# Binder helices on the J domain-containing protein: mutant notes

The binder covered a helical face of the target where a greasy strip of leucine and isoleucine ran between charged and polar side chains, with a short loop at one edge. The target was a J domain-containing protein from the Bacteroidota/Chlorobiota group; J domains are best known as partners of Hsp70 chaperones. Structures and outcomes here were all computed by a prediction model, not measured, and may not reflect real binding.

Target sequence: MKDYYKILGVKRTATQEEIKKAFYQLAKIYHPDASQGNPRSKEIFYEINEAYQVLGKLETRLKYSIEYQKYLLQNQAGKLNGVSRGGRT

Starting binder, a 63-residue minibinder: MVRRLVREAFTPEPPEQAVREVISKLEEDYREYRSLGLGDEEIARIFRRKIRRYKRVVREALQ

Predicted complex (target, then binder):
Amino acid sequence: MKDYYKILGVKRTATQEEIKKAFYQLAKIYHPDASQGNPRSKEIFYEINEAYQVLGKLETRLKYSIEYQKYLLQNQAGKLNGVSRGGRT
Amino acid sequence: MVRRLVREAFTPEPPEQAVREVISKLEEDYREYRSLGLGDEEIARIFRRKIRRYKRVVREALQ
């Protein structure tokens, strides 16, 4: 599962203002106009846009935060069920 | 005010991170609404509707 906080370079406790600021700073650097079509910059620009699409609005951020917690618990559930990995559920 | 409205609206207790995210956002909104001249009663009405929506999002995501 992608770590959108890491992609934007912000803490999980970041405010919506901090998330917005981080996005716009990165977008200025990697925008197609500034990067002259560099393929790596284009990929990074896509990644930061995806991250902001989720973290930039509280509703989508709330859903993401809960899904990420469920993802972590699924991995923890594998450990709880056993000494073995126990599958993905 | 913001903390109390959020805590009262979420029963049973939601994940701590979700509560913190809602409180943080509404504190930002509160400052903005105050700068626009809204009083606390108006702001509380707006926040109760927003919190109801956020609660639904959280509940659906938790299943």
């Amino acid at each position: 599962m992608k770590d959108y906080y890491k992609i934007l370079g912000v803490k999980r406790t970041a405010t919506q203002e901090e998330i917005k600021k981080a996005f716009y700073q990165l977008a200025k650097i990697y925008h197609p106009d500034a990067s002259q079509g560099n393929p790596r910059s284009k990929e990074i620009f896509y990644e930061i846009n995806e991250a902001y699409q989720v973290l930039g609005k509280l509703e989508t951020r709330l859903k993401y935060s809960i899904e990420y917690q469920k993802y972590l618990l699924q991995n923890q559930a594998g450990k709880l069920n056993g000494v073995s990995r126990g599958g993905r559920t | 005010m913001v903390r109390r409205l959020v805590r009262e609206a979420f029963t049973p207790e939601p994940p701590e991170q979700a509560v913190r995210e809602v409180i943080s956002k509404l504190e930002e909104d509160y400052r903005e609404y105050r700068s626009l001249g809204l009083g606390d009663e108006e702001i509380a009405r707006i926040f109760r509707r927003k919190i109801r929506r956020y609660k639904r999002v959280v509940r659906e995501a938790l299943q």

In the starting model, the binder's second and third helices made the contacts. Binder Val22, Val58 and Leu62 met target Leu62 and Ile66, while binder Arg53 formed a salt bridge with target Glu59. Binder Glu28 hydrogen-bonded to target Thr15 and to the backbone of target Gln16 and Glu17, despite sitting near the like charge of Glu17.

## 1. Positions 17 and 18

This mutant carried aspartate in place of Gln17 and methionine in place of Ala18, both on the binder's second helix. Gln17 had made slight contact with target Tyr5, Arg12 and Ser65, and Ala18 with target Leu62.

Predicted effect on affinity, aspartate 17 with methionine 18: strongly detrimental. The starting design remained the running best. The model gave no reliable placement, so the new contacts were unknown. A larger side chain at 18 may have crowded the helix against the target, but the pair was not separated.

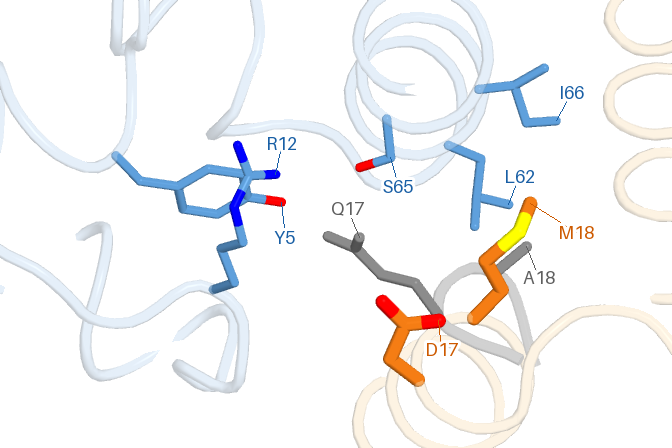
Close-up of aspartate in place of Gln17 and methionine in place of Ala18, with the old side chains gray, the new ones orange and target Tyr5, Arg12, Leu62, Ser65 and Ile66 blue. Only one of the repeated predictions is pictured each time, with dashes for its possible hydrogen bonds; the text goes by what most predictions agree on, which may be fewer bonds.

## 2. Positions 58 and 61

The mutations were alanine in place of Val58 and valine in place of Ala61, on the third helix. Val58 had rested on target Leu62 and Ile66. Ala61 had sat against target Lys63 and Ile66, and its backbone had hydrogen-bonded to target Lys70.

The sequence containing alanine 58 and valine 61 was predicted to bind the target much more loosely, and was dropped. No dependable pose came back. Alanine offers less nonpolar surface than valine, which probably suited target Leu62 and Ile66 poorly.

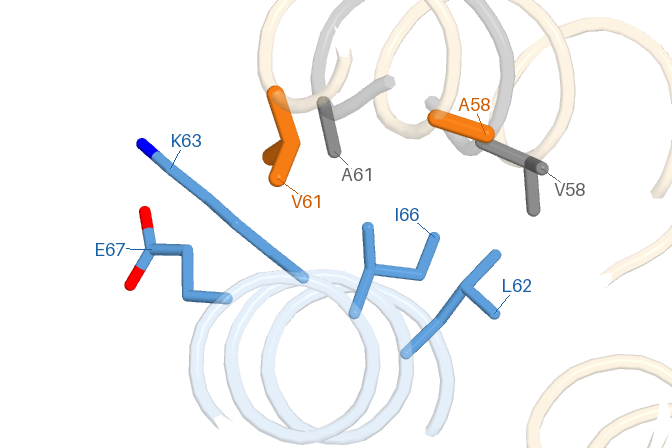
Close-up of alanine in place of Val58 and valine in place of Ala61, with target Leu62, Lys63, Ile66 and Glu67.

## 3. Positions 25, 61 and 62

Here glutamate stood in place of Lys25, leucine in place of Ala61 and valine in place of Leu62. Lys25 had lain along target Gln16 and Leu58; Ala61 had its contacts with target Lys63, Ile66 and Lys70; Leu62 had covered target Ile66.

Following these three mutations, this binder was predicted to bind the target much less tightly, so the running best stood. The model could not place the mutant with confidence. Leucine's extra bulk at 61 may have been hard to fit, though any of the three could have contributed.

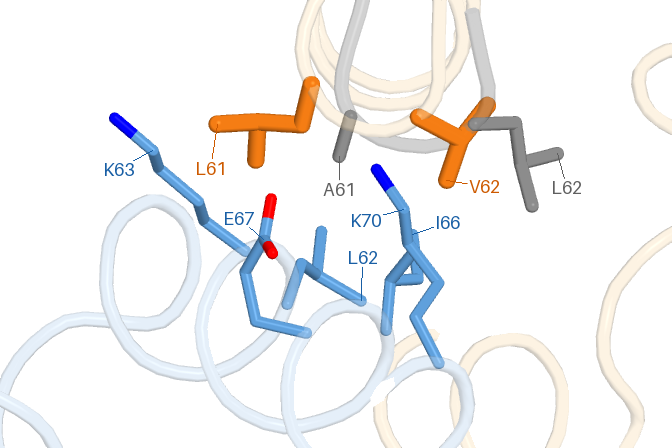
Close-up of leucine in place of Ala61 and valine in place of Leu62, laid onto the earlier design's pose, with target Leu62, Lys63, Ile66, Glu67 and Lys70.

## 4. Positions 3 and 21

This mutant had glutamate in place of Arg3, which had no steady contact with the target, and methionine in place of Glu21. Glu21 had hydrogen-bonded to target Tyr5 and Ser65 and formed a salt bridge with target Arg61.

Predicted effect on affinity, glutamate 3 with methionine 21: beneficial. This mutant became the running best. Met21 gave up the polar bonds but kept its contact with target Arg61 and added target Leu62. Nonpolar contact there probably repaid the lost salt bridge; Glu3 still touched nothing.

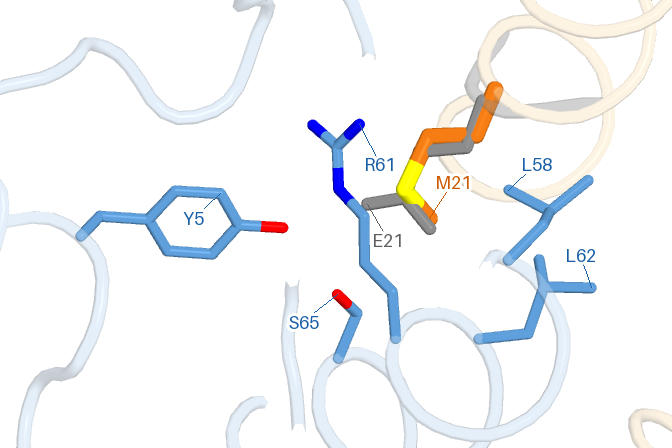
Close-up of methionine in place of Glu21, with target Tyr5, Leu58, Arg61, Leu62 and Ser65.

## 5. Positions 53, 54 and 62

The mutations were isoleucine in place of Arg53, phenylalanine in place of Tyr54 and isoleucine in place of Leu62. Arg53 had paired with target Glu59, Tyr54 had lain across target Leu58, Glu59 and Leu62, and Leu62 had covered target Ile66.

The sequence containing all three was predicted to bind the target much more loosely, and was not kept. Phe54 held all of Tyr54's contacts. Ile53 only grazed target Glu59, and Ile62 lost target Ile66, keeping a backbone hydrogen bond to target Lys70. An uncharged side chain cannot replace arginine's salt bridge, a likely part of the loss.

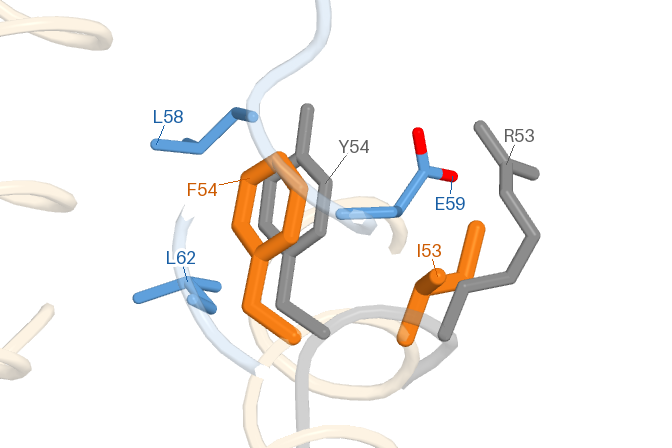
Close-up of isoleucine in place of Arg53 and phenylalanine in place of Tyr54, with target Leu58, Glu59 and Leu62.

## 6. Positions 54 and 62

Methionine took the place of Tyr54, and alanine the place of Leu62. The old residues had covered target Leu58, Glu59 and Leu62, and target Ile66, respectively.

Following these mutations, this binder was predicted to bind the target much less tightly. The running best was unchanged. Met54 kept target Leu58 and Leu62 but lost Glu59; Ala62 made only faint contact with target Ile66 and Lys70; and the unmutated Val58 lost target Leu62. The smaller alanine probably left target Ile66 poorly covered.

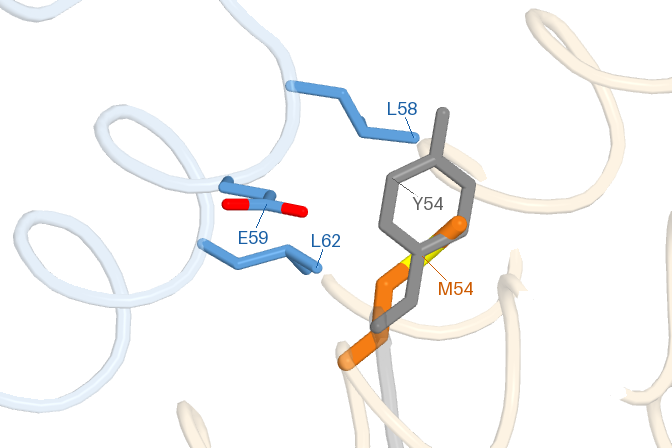
Close-up of methionine in place of Tyr54, with target Leu58, Glu59 and Leu62.

## 7. Positions 17 and 58

This mutant had leucine in place of Gln17, which had lightly touched target Arg12 and Ser65, and glutamine in place of Val58, which had sat on target Leu62 and Ile66.

Predicted effect on affinity, leucine 17 with glutamine 58: strongly detrimental. The mutant was discarded. Its pose was too uncertain to read contacts from. Polar glutamine was probably a poor match for target Leu62 and Ile66, but Leu17 was not tested apart from it.

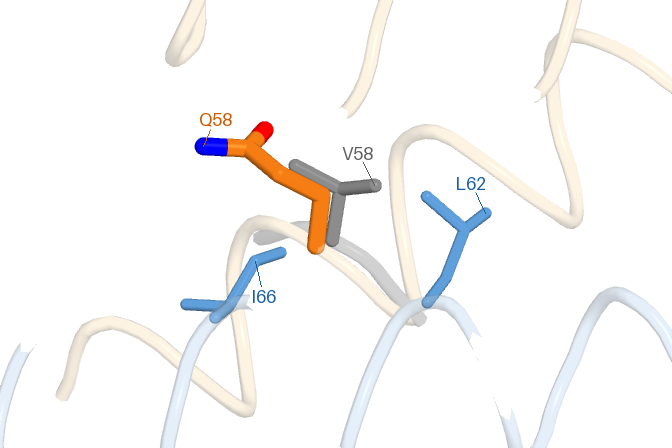
Close-up of glutamine in place of Val58, with target Leu62 and Ile66.

## 8. Positions 18, 22 and 54

Valine replaced Ala18, tyrosine replaced Val22 and glycine replaced Tyr54. Ala18 had brushed target Leu62, Val22 had rested on the same leucine, and Tyr54 had spanned target Leu58, Glu59 and Leu62.

The sequence containing these mutations was predicted to bind the target much more loosely, leaving the running best in place. The model settled on no trustworthy pose. Glycine has no side chain with which to cover the patch under Tyr54, a plausible contributor among three.

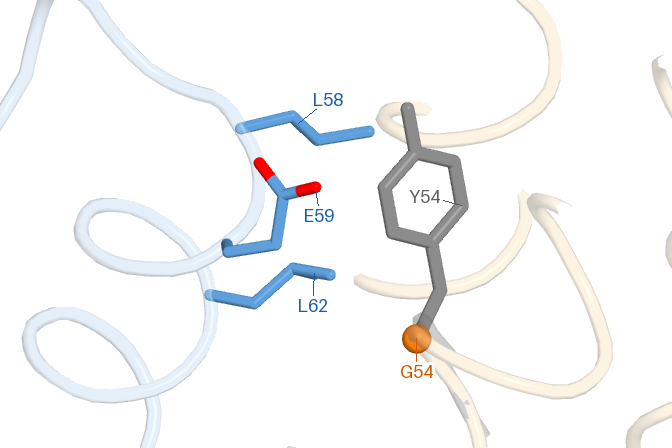
Close-up of glycine in place of Tyr54, laid onto the earlier design's pose, with target Leu58, Glu59 and Leu62.

## 9. Positions 18, 25 and 53

The mutations were glycine in place of Ala18, leucine in place of Lys25 and leucine in place of Arg53. Ala18 had brushed target Leu62, Lys25 had lain along target Gln16 and Leu58, and Arg53 had held its salt bridge with target Glu59.

Following them, this binder was predicted to bind the target much less tightly, and it was set aside. Contacts could not be assigned reliably. Leu53 could not pair with the charge of target Glu59, which probably hurt.

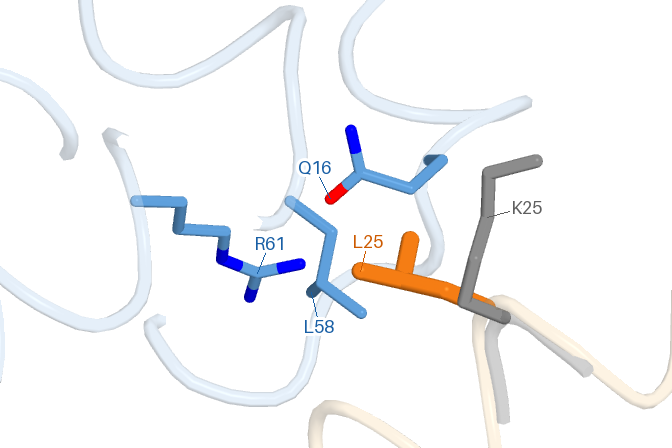
Close-up of leucine in place of Lys25, laid onto the earlier design's pose, with target Gln16, Leu58 and Arg61.

## 10. Positions 21, 54 and 63

This mutant had valine in place of Met21, asparagine in place of Tyr54 and methionine in place of Gln63. Met21 had covered target Arg61 and Leu62, Tyr54 target Leu58, Glu59 and Leu62, and Gln63, in the end loop, had just reached target Lys70.

Predicted effect on affinity, valine 21 with asparagine 54 and methionine 63: strongly detrimental. The running best held. No firm pose was available. Small, polar asparagine probably could not stand in for an aromatic ring over target leucines.

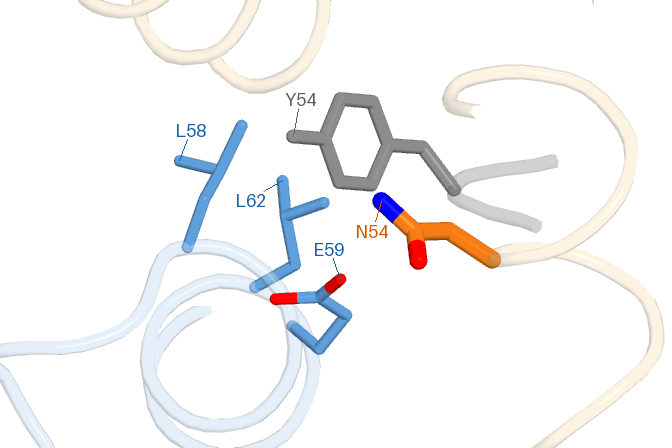
Close-up of asparagine in place of Tyr54, laid onto the earlier design's pose, with target Leu58, Glu59 and Leu62.

## 11. Positions 28 and 61

Aspartate was placed at Glu28 and isoleucine at Ala61. Glu28 had hydrogen-bonded to target Thr15 and the backbone of target Glu17; Ala61 had met target Lys63 and Ile66, with its backbone bonded to target Lys70.

The sequence containing aspartate 28 and isoleucine 61 was predicted to bind the target much more loosely, and was not carried forward. Its placement was unclear. Aspartate keeps the charge but is shorter, so it may not have reached the loop; bulk at 61 may also have mattered.

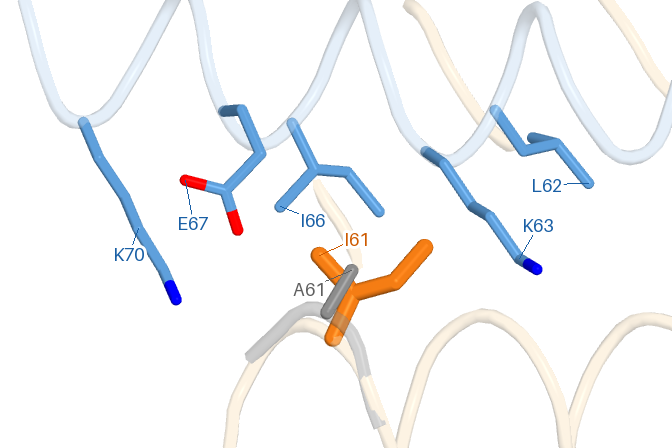
Close-up of isoleucine in place of Ala61, with target Leu62, Lys63, Ile66, Glu67 and Lys70.

## 12. Positions 18, 54 and 62

The mutations were leucine in place of Ala18, asparagine in place of Tyr54 and methionine in place of Leu62. The old residues had brushed target Leu62, spanned target Leu58, Glu59 and Leu62, and covered target Ile66.

Following these mutations, this binder was predicted to bind the target much less tightly, so the running best stayed. Leu18 gained contact with target Leu62 and Ile66, and Met62 kept Ile66, but Asn54 retained only target Leu62. The loss of Tyr54's broad coverage was the likeliest cause.

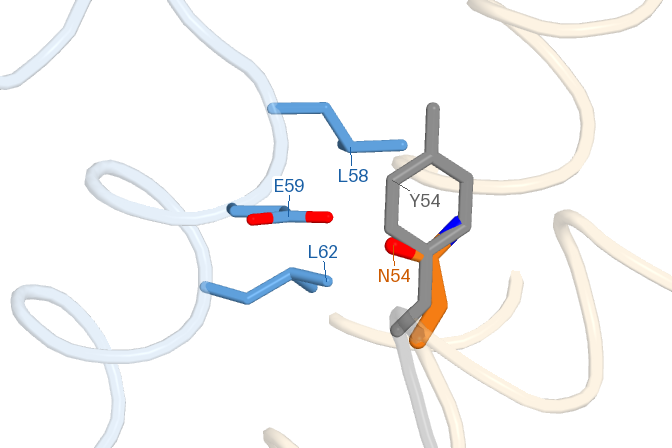
Close-up of asparagine in place of Tyr54, with target Leu58, Glu59 and Leu62.

## 13. Positions 14, 17 and 57

This mutant had glutamate in place of Pro14, a loop residue without steady contact, methionine in place of Gln17 and threonine in place of Val57. Gln17 had barely reached target Arg12 and Ser65; Val57 had leaned on target Glu59 and Lys63.

Predicted effect on affinity, glutamate 14 with methionine 17 and threonine 57: beneficial. All three mutations were carried into the new running best. Met17 now lay against target Ser65 and Gln69, while Thr57 kept only target Glu59. The longer reach of Met17 probably helped, though the mutations were not separated.

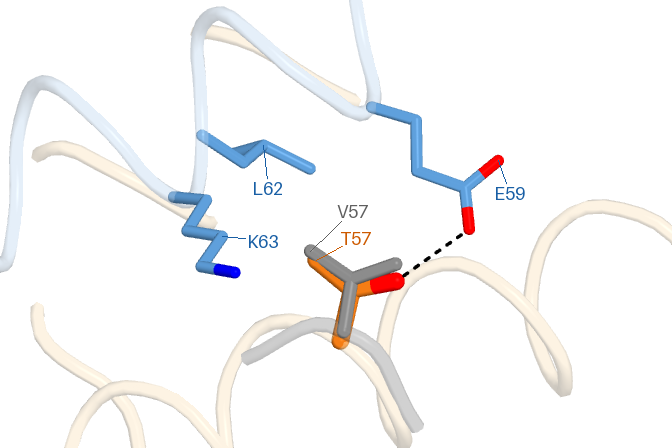
Close-up of threonine in place of Val57, with target Glu59, Leu62 and Lys63.

## 14. Positions 18, 25 and 61

Glycine replaced Ala18, leucine replaced Lys25 and lysine replaced Ala61. These had, in turn, brushed target Leu62, lain along target Gln16 and Leu58, and met target Lys63 and Ile66 beside a backbone bond to target Lys70.

The sequence containing these mutations was predicted to bind the target much more loosely, and was rejected. The model offered no dependable pose. Lys61 would have brought positive charge towards target Lys63 and Lys70, a likely source of repulsion.

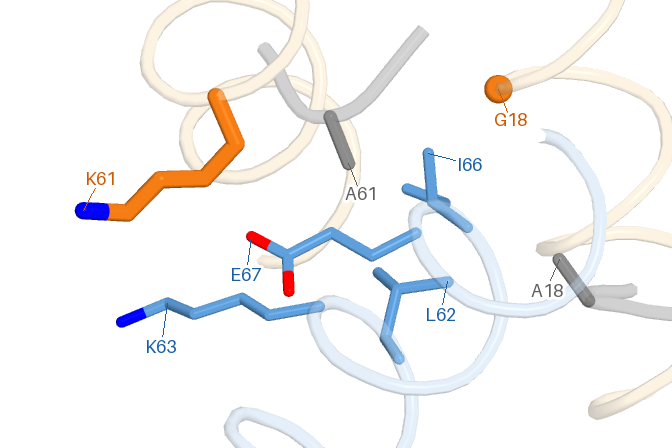
Close-up of glycine in place of Ala18 and lysine in place of Ala61, with target Leu62, Lys63, Ile66 and Glu67.

## 15. Positions 28, 53 and 61

The mutations were asparagine in place of Glu28, glutamate in place of Arg53 and glycine in place of Ala61. Glu28 had held target Thr15 and the backbone of Glu17, Arg53 had paired with target Glu59, and Ala61 had touched target Lys63 and Ile66.

Following them, this binder was predicted to bind the target much less tightly. The running best was kept. Asn28 lost both hydrogen bonds, Glu53 lost all steady contact, and Gly61 kept only its backbone bond to target Lys70. Glu53 probably repelled target Glu59, one of several losses.

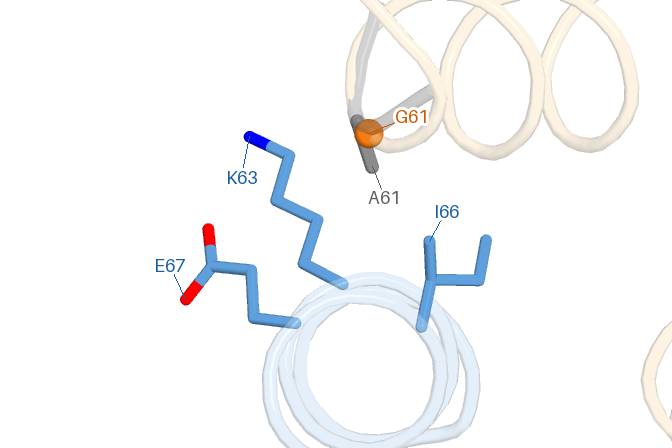
Close-up of glycine in place of Ala61, with target Lys63, Ile66 and Glu67.

## 16. Positions 54 and 62

Tryptophan stood in place of Tyr54, which had covered target Leu58 and Leu62 in the running best, and valine in place of Leu62, which had met target Ile66 and bonded through its backbone to target Lys70.

Predicted effect on affinity, tryptophan 54 with valine 62: none expected. The mutant was not carried forward. Trp54 touched target Leu58, Glu59 and Leu62, and Val62 kept both old contacts, while Arg53 no longer rested on target Glu59. A second large aromatic probably did the same job as tyrosine.

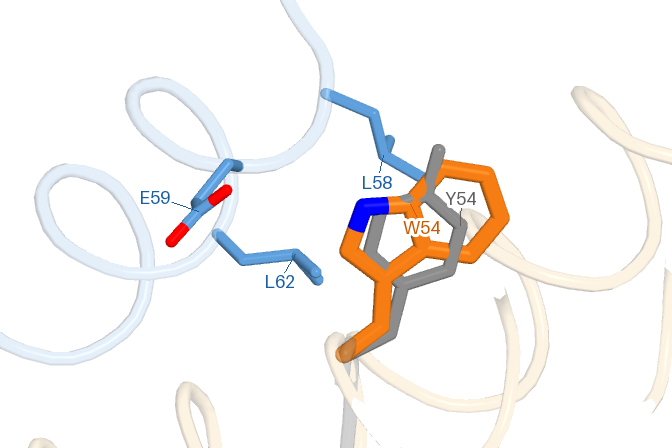
Close-up of tryptophan in place of Tyr54, with target Leu58, Glu59 and Leu62.

## 17. Positions 17, 21 and 47

This mutant had phenylalanine in place of Met17, leucine in place of Met21 and leucine in place of Phe47. Met17 had lain against target Ser65 and Gln69, Met21 against target Arg61 and Leu62, and Phe47 had no steady target contact.

The sequence containing these mutations was predicted to bind the target more tightly, and it became the running best. Phe17 kept the old contacts and added target Ile66; Leu21 kept both of its own; Leu47 still touched nothing. The extra nonpolar contact from Phe17 probably helped, though its share was not isolated.

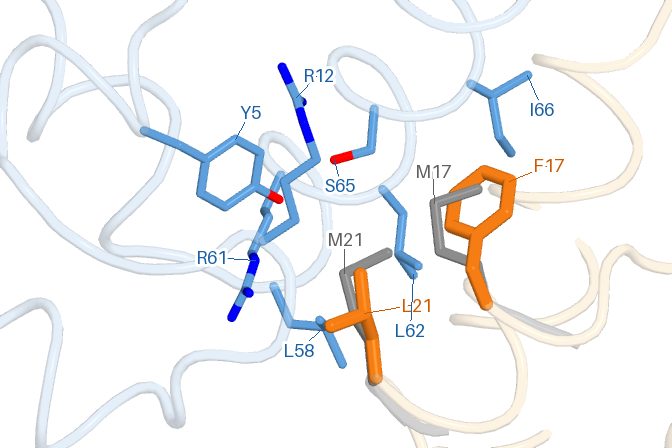
Close-up of phenylalanine in place of Met17 and leucine in place of Met21, with target Tyr5, Arg12, Leu58, Arg61, Leu62, Ser65 and Ile66.

## The final design

The last mutant was the best overall, and was predicted to bind far more tightly than the starting design. It combined Glu3, Glu14, Phe17, Leu21, Leu47 and Thr57.

Final binder sequence: MVERLVREAFTPEEPEFAVRLVISKLEEDYREYRSLGLGDEEIARILRRKIRRYKRTVREALQ

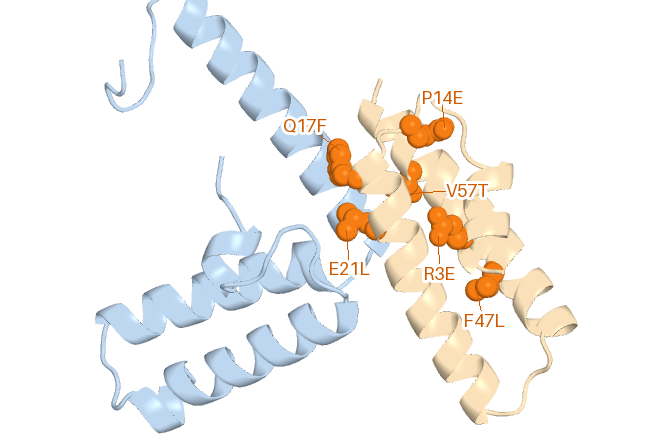
The whole final complex, with the target pale blue, the binder pale orange and the side chains that differ from the start shown as orange spheres.

## What this target wants from a binder

The predictions favored a nonpolar second helix facing target Leu62, Ser65 and Ile66. At position 21, methionine and then leucine appeared in improved mutants, while valine appeared only in a failed trio. At 17, methionine and then phenylalanine did well in company; aspartate and leucine fell in poor pairs, so greasiness alone may not be enough.

On the third helix, position 54 favored a large aromatic over target Leu58 and Leu62. Tryptophan matched tyrosine, whereas methionine, asparagine and glycine came with large losses. Phenylalanine did too, but beside the loss of Arg53, so it remains unresolved. Position 58 favored valine over alanine or glutamine, and position 62 tolerated valine in one mutant.

Charge mattered at the edges. Arg53 suited target Glu59, and every replacement tried accompanied a large loss. Glu28 suited the loop at target Thr15 and Glu17, and neither aspartate nor asparagine served in its place. Lys25 was best left alone.

Ala61 deserves the most caution: glycine, valine, leucine, isoleucine and lysine all came with large losses, which favors keeping a small alanine there. Ala18 showed the same pattern with glycine, valine, leucine and methionine. Since these mutations always came in company, the advice rests on repetition, not on isolated tests.